Client: This site on the HMA domain-containing protein from Eubacteriales mixes acidic, basic and hydrophobic side chains, mostly along strands. How can an antibody Fv suit them all?

Target: MVIGEITLDIDEENKISLQQILGQLEGILQYQLKHRDVIVFYDSQRISYDQILETALQANYHISRFYVTEEEC

Starting Fv: VH: QVQLVQSGAEVKKPGASVKVSCKGSGYTFTGAYIHWVRQAPGQRLEWIGEIDPELGSAYYNQKFKGRVTLTVDISASTAYMELSSLRSEDTAVYYCARLLPLEYFYEALDVWGQGTLVTVSS VL: DVVMTQSPLSLPVTPGEPASISCRSSQSLSMLLNKNYLNWYLQKPGQSPQLLIYGASKRFSGVPDRFSGSGSGTDFTLKISRVEAEDVGVYYCMQDKSDVDTFGQGTKVEIK

Computed backbone of the complex, before any changes:
């Protein structure tokens, strides 16, 4: 399994709604709010970070920056 | 080397405001967040908030939201914390600290300023 | 807010002896990839805090190997294998997982 971690710097206040939206995607493993950031752990063999970004953008969230790493477990 | 140098001690009356400066040197100022933390006498450290110097965007501990403003002057490599409507319980040493990204997206406050004593007394 | 609880709050030590400081959090600080969002800081007398340990167990650059951190979930420990005179000060654990960073009460380590 290759686990990815993406950190999204999100301008919008309603990050809990984003958690609910992303939680519906197959391959999302864990979700955490930290200050301005939304941190998402995912199974990169089931979902790409591009799909996570696109889902947030389609839900009208503005992502000012993001960071990604993927690690084989 | 990497340093954060803060402005000097301040004595204020209740209801006033204070603005503490934090000048960074020895690194790319916009490459790391600046956090603000205070320590009142005999109390634990208390996190105030953070600012991204590149974007100027700040995030505040809700305890201080409405009274604290974090800003930066990139050209001076300096961060500022302004705390308004001061009360005696705001008497504390105020620290700035640099947030350094570490391995596997860990982060830690690796460099701290020397601290600025703010005394609020009537 | 995540409540951080240290014990003991005061730790008199004899130089050359080991020391151990406990930190408990009111919520799990663990995430996937074996990540634990727990840091240890030392504030020596008259100084600003300095980073010792990050990620629960990782020594920061320049920190002597007599310092070690361990733990996961809600229970964390800092150990000093042989205390030296320069190790006196107040040790703080800090979590940076949640929306607001929070610190423990501090453990004052002093020579008895």
């Amino acid at each position: 399994m290759v686990i990815g971690e993406i950190t999204l710097d999100i301008d919008e206040e309603n990050k809990i709604s984003l958690q609910q939206i992303l939680g519906q995607l197959e391959g999302i493993l864990q979700y955490q709010l930290k200050h301005r950031d939304v941190i998402v752990f995912y199974d990169s063999q089931r979902i790409s970070y591009d799909q996570i970004l696109e889902t947030a953008l389609q839900a009208n969230y503005h992502i000012s920056r993001f960071y990604v790493t993927e690690e084989e477990c | 080397q990497v340093q954060l140098v803060q402005s000097g001690a301040e004595v204020k009356k209740p209801g006033a405001s204070v603005k503490v400066s934090c000048k960074g040197s020895g690194y790319t100022f916009t490459g790391a967040y600046i956090h603000w933390v205070r320590q009142a006498p005999g109390q634990r450290l208390e996190w105030i908030g953070e600012i991204d110097p590149e974007l100027g965007s700040a995030y505040y501990n809700q305890k201080f939201k409405g009274r604290v403003t974090l800003t930066v002057d990139i050209s001076a490599s300096t961060a500022y914390m302004e705390l308004s409507s001061l009360r005696s319980e705001d008497t504390a040493v105020y620290y700035c600290a640099r947030l350094l990204p570490l391995e596997y997206f860990y982060e830690a406050l690796d460099v701290w300023g020397q601290g600025t004593l703010v005394t609020v007394s009537s | 807010d995540v409540v951080m609880t240290q014990s003991p709050l005061s730790l008199p030590v004899t130089p050359g002896e080991p020391a151990s400081i406990s930190c408990r959090s009111s919520q799990s600080l663990s995430m996937l990839l074996n990540k634990n969002y727990l840091n240890w800081y030392l504030q020596k007398p008259g100084q600003s805090p300095q980073l010792l340990i990050y990620g629960a167990s990782k020594r920061f650059s320049g920190v002597p190997d007599r310092f070690s951190g361990s733990g996961s979930g809600t229970d964390f420990t800092l150990k000093i294998s042989r205390v030296e005179a320069e190790d006196v000060g107040v040790y703080y654990c800090m979590q940076d997982k949640s929306d607001v960073d929070t610190f423990g009460q501090g453990t004052k380590v002093e020579i008895k």

Consultant: Each replacement tests that fit. All structures and binding effects here are predicted, not measured. Numbering is sequential along each chain, and the parent is the best design so far.

Client: The first trial changes light-chain Ser98 to Leu. The serine only grazes target residues Gln32 through His35.

Consultant: It scores level with the parent, which stays. Leucine also makes little contact, so its bulk probably goes unused.

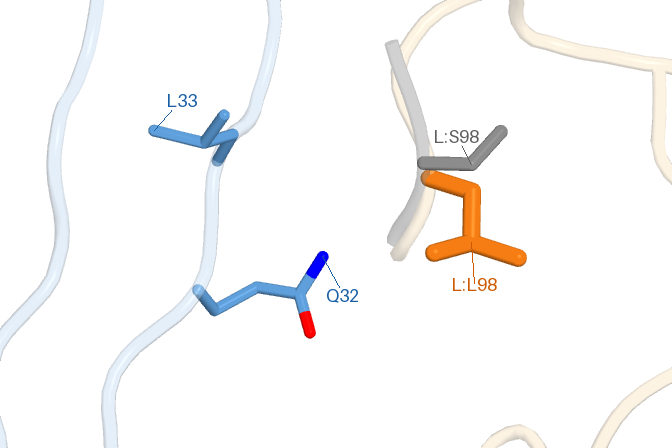
Light-chain Ser98 to Leu, old side chain gray and new orange, with target Gln32 and Leu33 in blue. These views use one predicted model apiece and draw its polar contacts as dashes; the discussion ignores those that don't recur across predictions.

Client: What about heavy-chain Tyr59 to Gln with light-chain Lys35 to His? The tyrosine lies against target His35 and Arg36; the lysine forms a salt bridge with target Glu5.

Consultant: The pair scores below the parent. Glutamine loses the packing, and histidine offers Glu5 only a hydrogen bond. Either loss could be responsible.

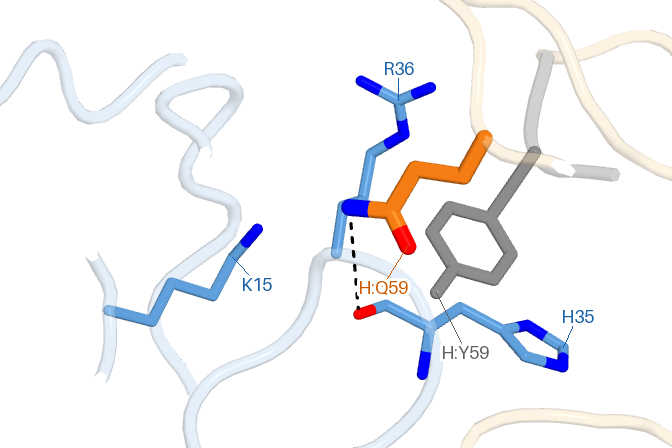
Heavy-chain Tyr59 to Gln, with target Lys15, His35 and Arg36.

Client: And heavy-chain Leu55 to Asp with light-chain Val100 to Lys? The leucine brushes target Ser64 and Arg65, the valine target His35.

Consultant: The score is essentially unchanged, so neither is kept. The aspartate approaches target Asp11, a repulsion perhaps offset by new contacts elsewhere with target Arg36.

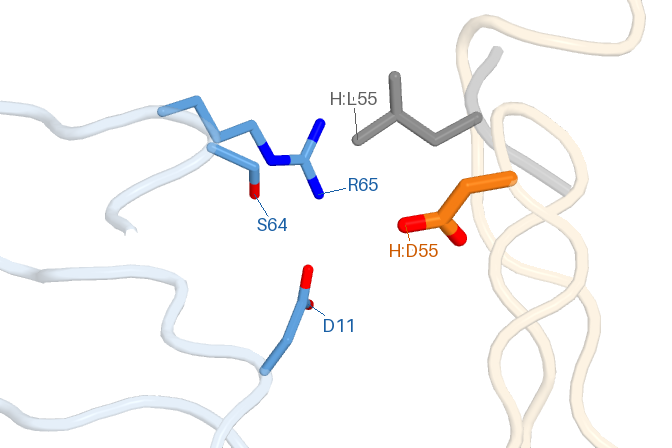
Heavy-chain Leu55 to Asp, with target Asp11, Ser64 and Arg65.

Client: Next come heavy-chain Asp52 to Thr and light-chain Leu33 to Phe. The aspartate pairs with target Arg65, near target Asp9; the leucine covers target Ile3 and Phe41.

Consultant: This design is inferior by the score. Threonine meets target Arg36, while phenylalanine keeps Ile3 but trades Phe41 for target Cys73. Losing the salt bridge or the Phe41 contact may explain it.

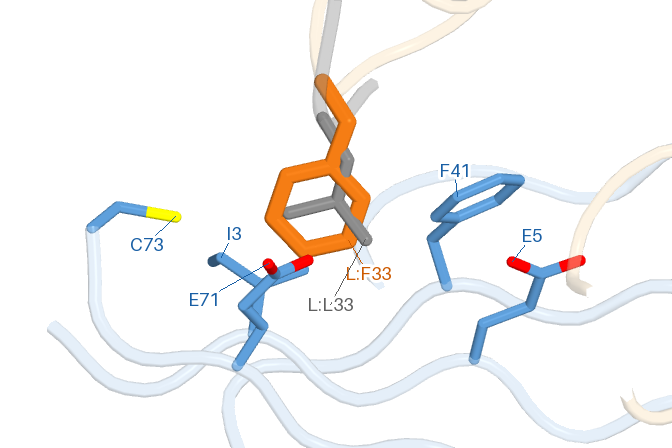
Light-chain Leu33 to Phe, with target Ile3, Phe41 and Cys73.

Client: How about heavy-chain Phe105 to Tyr with light-chain Leu32 to Val? The ring contacts target Glu5 and Tyr67 through Thr69; the leucine contacts target Leu29, Gln30 and Phe41.

Consultant: By the model, it is less likely to bind. Tyrosine retains only Thr69, valine misses Leu29, and light-chain Leu33 leaves Phe41. Thinner packing on either chain is a plausible cause.

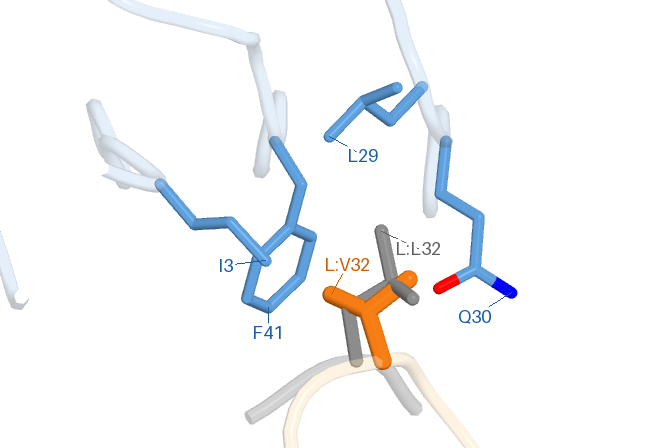
Light-chain Leu32 to Val, with target Leu29, Gln30 and Phe41.

Client: And heavy-chain Glu54 to Tyr with light-chain Ser30 to Val? The glutamate pairs with target Arg65; the serine skims target Gln30.

Consultant: They roughly tie with the parent, which stands. Neither new residue holds a steady contact, suggesting that this salt bridge is dispensable, though contacts gained elsewhere may compensate.

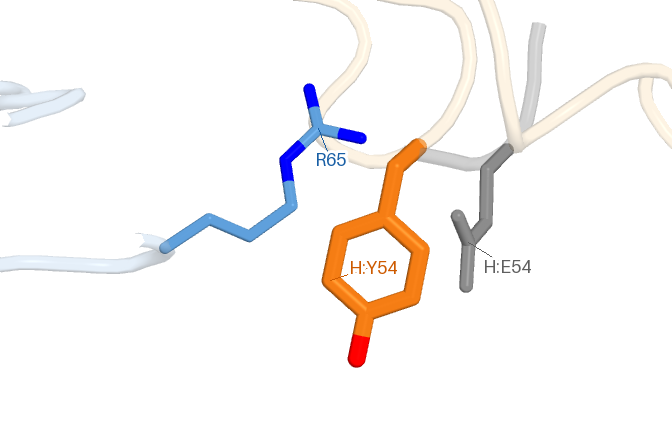
Heavy-chain Glu54 to Tyr, with target Arg65.

Client: What of heavy-chain Ala58 to Thr and Phe105 to Asn? The alanine grazes target Arg36; the ring rests on target Glu5 and Tyr67 through Thr69.

Consultant: This scores above the parent and replaces it. Asparagine hydrogen-bonds to target Glu5 and Thr7, touches target Ile39, and makes a backbone hydrogen bond to target Lys34. Threonine stays marginal, so the polar bonds are the likelier cause, though neither replacement is isolated.

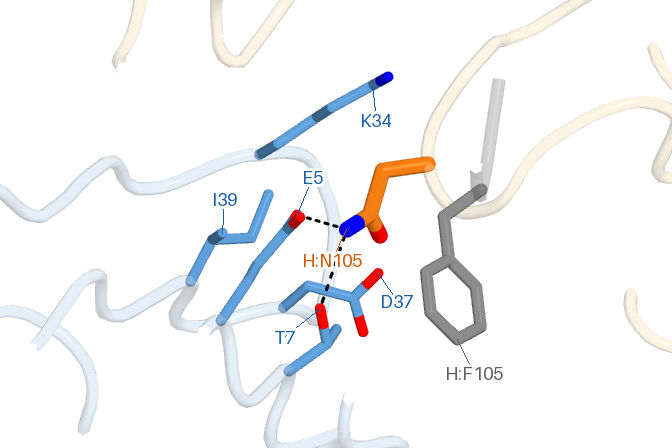
Heavy-chain Phe105 to Asn, the old binder overlaid on the new pose, with target Glu5, Thr7, Lys34 and Ile39.

Client: Then light-chain Leu32 to Ser? The leucine sits against target Leu29, Gln30 and Phe41.

Consultant: The variant scores below the parent. Serine adds a hydrogen bond to Gln30 but gives up packing there and on Leu29. Hydrophobic coverage apparently matters more here.

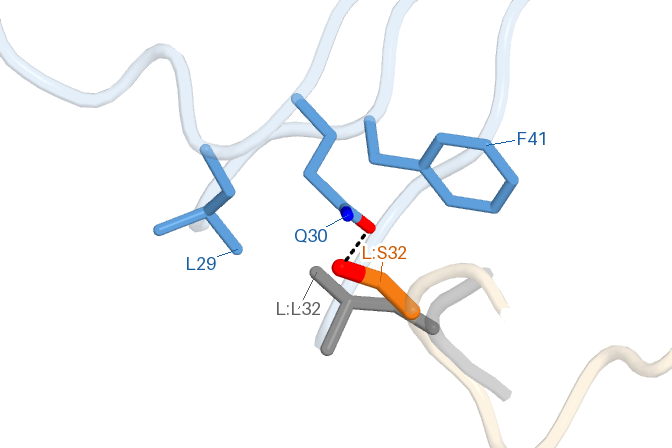
Light-chain Leu32 to Ser, with target Leu29, Gln30 and Phe41.

Client: And heavy-chain Tyr59 to Ala? The tyrosine now hydrogen-bonds to target Glu12, besides touching target His35 and Arg36.

Consultant: The score hardly moves, and the parent stays. Alanine keeps only His35, so the ring's other contacts seem to contribute little.

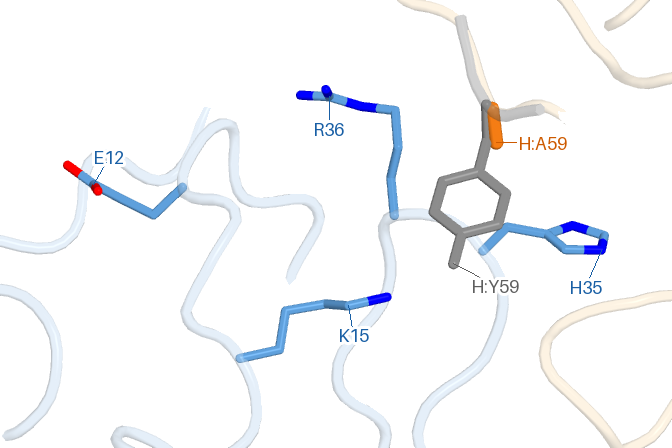
Heavy-chain Tyr59 to Ala, with target Glu12, His35 and Arg36.

Client: What about light-chain Asp99 to Asn? The aspartate pairs with target Lys15 and hydrogen-bonds to the backbone of target His35.

Consultant: It is about as likely to bind, by the model, and is not adopted. Asparagine loses the salt bridge but still bonds to His35, suggesting that the charge is optional.

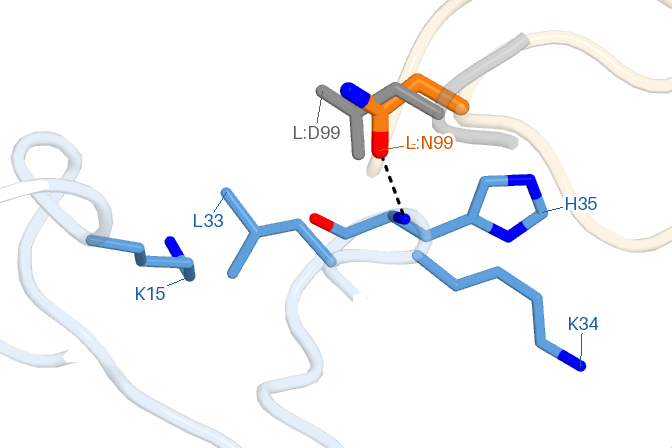
Light-chain Asp99 to Asn, with target Lys15, Lys34 and His35.

Client: And light-chain Asp101 to Gly? This aspartate hydrogen-bonds to target His35.

Consultant: By the score, glycine is inferior. It makes no stable contact, and light-chain Asp99 loses target Lys15. The missing hydrogen bond probably helps seat the target's loop.

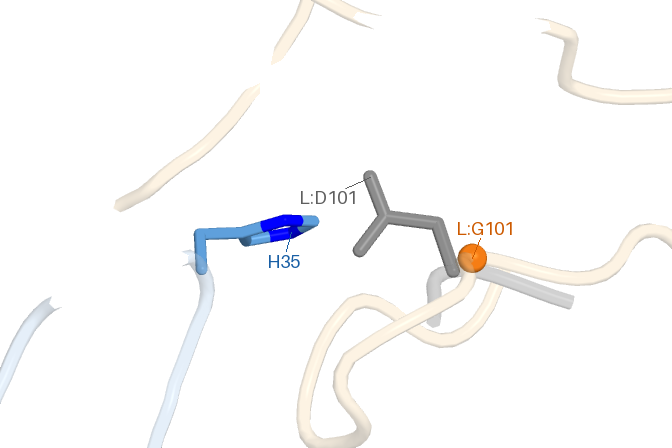
Light-chain Asp101 to Gly, with target His35.

Client: How does heavy-chain Tyr33 to Lys fare? The tyrosine just reaches target Asp9 and Arg65.

Consultant: It is superior by the score and becomes the parent. Lysine only brushes target Asp9 and Asp37, but attraction to these acids could act without tight contact.

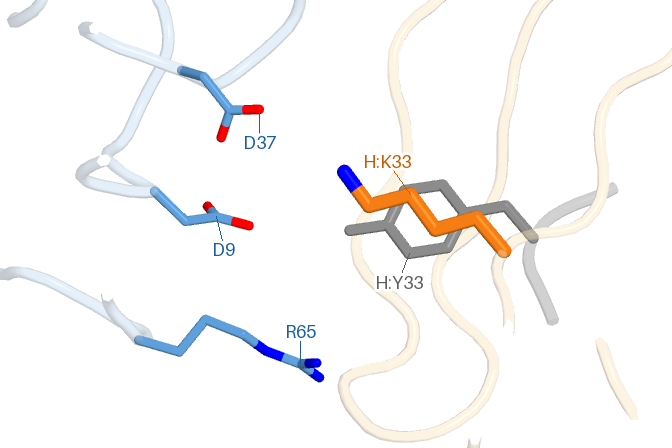
Heavy-chain Tyr33 to Lys, with target Asp9, Asp37 and Arg65.

Client: Next are light-chain Leu33 to Phe and Lys97 to Leu. The leucine contacts target Ile3 and Phe41, the lysine target Gln32.

Consultant: Together they score below the parent. The Gln32 contact survives, but phenylalanine again exchanges Phe41 for target Cys73, and light-chain Asp99 loses polar contacts. The ring is the suspect, though never tested alone.

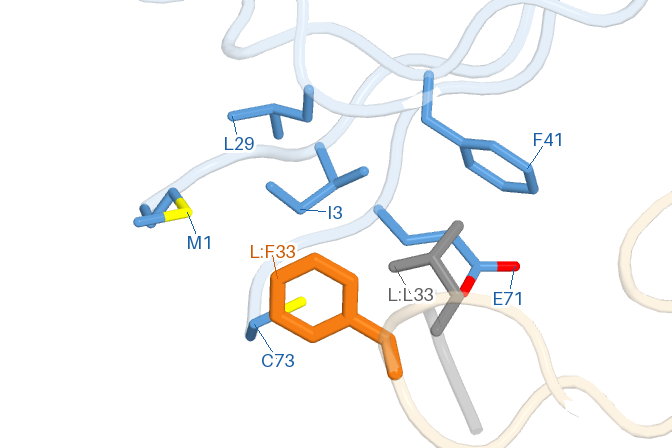
Light-chain Leu33 to Phe, with target Ile3, Phe41 and Cys73.

Client: And light-chain Leu32 to Phe, where leucine meets target Leu29, Gln30 and Phe41?

Consultant: That scores far below the parent. The ring keeps those contacts and adds target Ile3, yet light-chain Lys35 loses Phe41 and light-chain Asp99 loses its salt bridge. Excess bulk may displace the binder, although the contacts alone don't explain so large a drop.

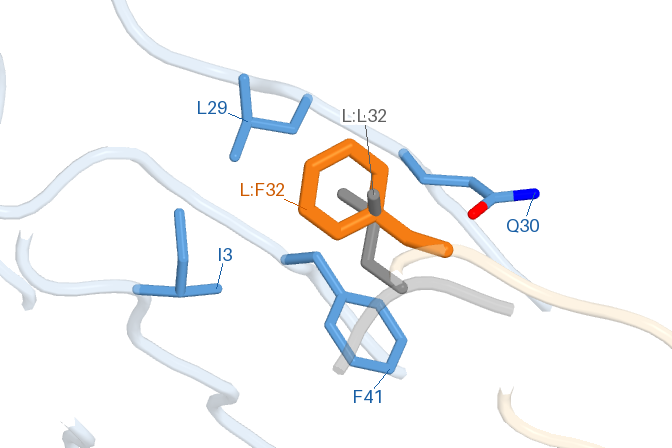
Light-chain Leu32 to Phe, with target Ile3, Leu29, Gln30 and Phe41.

Client: What of heavy-chain Tyr106 to Gln with light-chain Lys35 to Tyr? Tyr106 has no lasting contact; the lysine pairs with target Glu5 and leans on target Phe41.

Consultant: The model rates this less likely to bind. Glutamine stays unengaged, while the new tyrosine keeps Phe41 and hydrogen-bonds to Glu5. As with histidine, losing the salt bridge is a plausible cost.

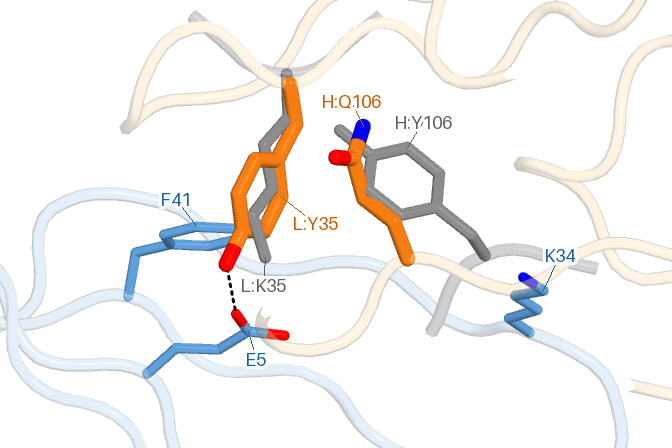
Light-chain Lys35 to Tyr and heavy-chain Tyr106 to Gln, with target Glu5, Lys34 and Phe41.

Client: And heavy-chain Pro101 to Arg with light-chain Ser98 to Thr? The proline has no steady contact; the serine skims target Gln32 through His35.

Consultant: The pair scores above the parent, and both carry forward. Arginine lies against target Tyr67, while threonine remains peripheral. Arginine suits aromatic rings, which may explain the gain, but threonine could contribute.

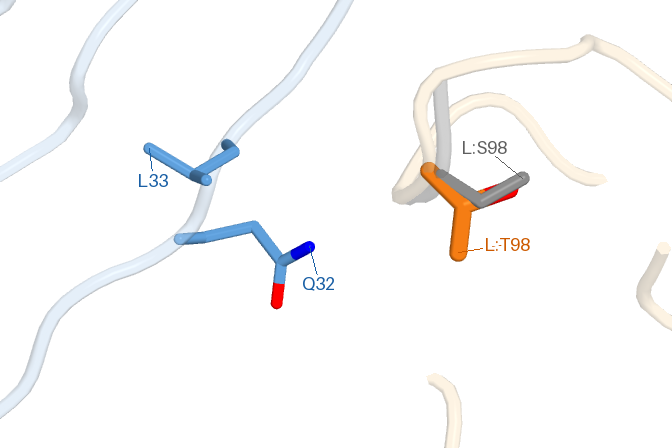
Light-chain Ser98 to Thr, with target Gln32 and Leu33.

Client: How about light-chain Met31 to Leu and Lys97 to Leu? The methionine touches target Gln30, Gln32 and Phe41; the lysine touches Gln32 and makes a backbone hydrogen bond to it.

Consultant: The score is comparable, so the parent remains. Both leucines preserve the packing, which apparently suffices despite the loss of that bond and of light-chain Asp99's polar contacts.

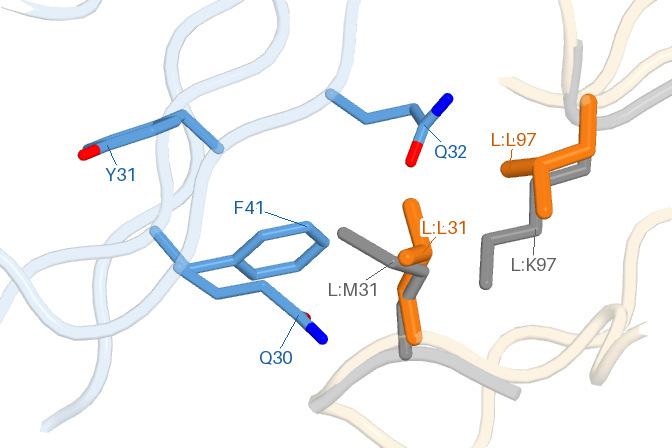
Light-chain Met31 to Leu and Lys97 to Leu, with target Gln30, Gln32 and Phe41.

Client: Which design is best overall?

Consultant: The one combining heavy-chain Tyr33 to Lys, Ala58 to Thr, Pro101 to Arg and Phe105 to Asn with light-chain Ser98 to Thr. It scores far above the start, and its interface is predicted with moderate confidence.

Final Fv: VH: QVQLVQSGAEVKKPGASVKVSCKGSGYTFTGAKIHWVRQAPGQRLEWIGEIDPELGSTYYNQKFKGRVTLTVDISASTAYMELSSLRSEDTAVYYCARLLRLEYNYEALDVWGQGTLVTVSS VL: DVVMTQSPLSLPVTPGEPASISCRSSQSLSMLLNKNYLNWYLQKPGQSPQLLIYGASKRFSGVPDRFSGSGSGTDFTLKISRVEAEDVGVYYCMQDKTDVDTFGQGTKVEIK

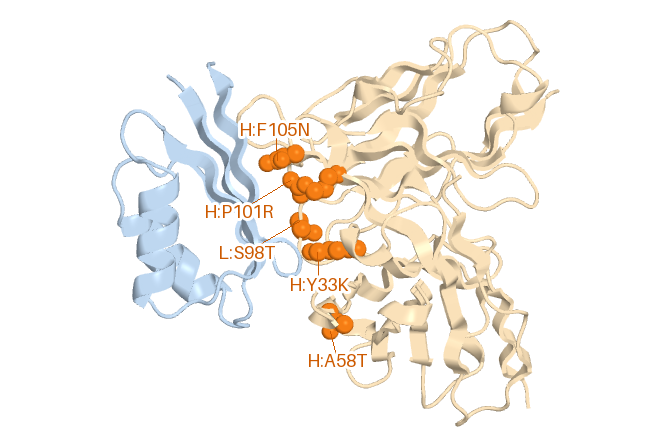
The final complex, target pale blue and binder pale orange, with side chains that differ from the start as orange spheres.

Client: So what does this target want?

Consultant: The predictions favor medium-sized hydrophobic side chains at light-chain positions 31 to 33, around target Phe41. Leucine is preferred at 32, where valine, serine and phenylalanine all appear in inferior designs.

Around that patch, they favor complementary polar groups: light-chain Lys35 for target Glu5, light-chain Asp101 for target His35, and heavy-chain Lys33, which pairs with target Asp9 in the final model. Heavy-chain Arg101 by target Tyr67 and heavy-chain Asn105 by target Glu5 also look useful, though each arrives with a second replacement, and the asparagine's hydrogen bonds are absent from the final model. Heavy-chain Glu107 and light-chain Asp96 pair with target Lys34 but go untested, while heavy-chain 54 and 59 and light-chain 99 tolerate some change.

The predictions argue against aromatic bulk at light-chain 32 or 33, shrinking 32, removing the charge at light-chain 35, or stripping the side chain from light-chain 101.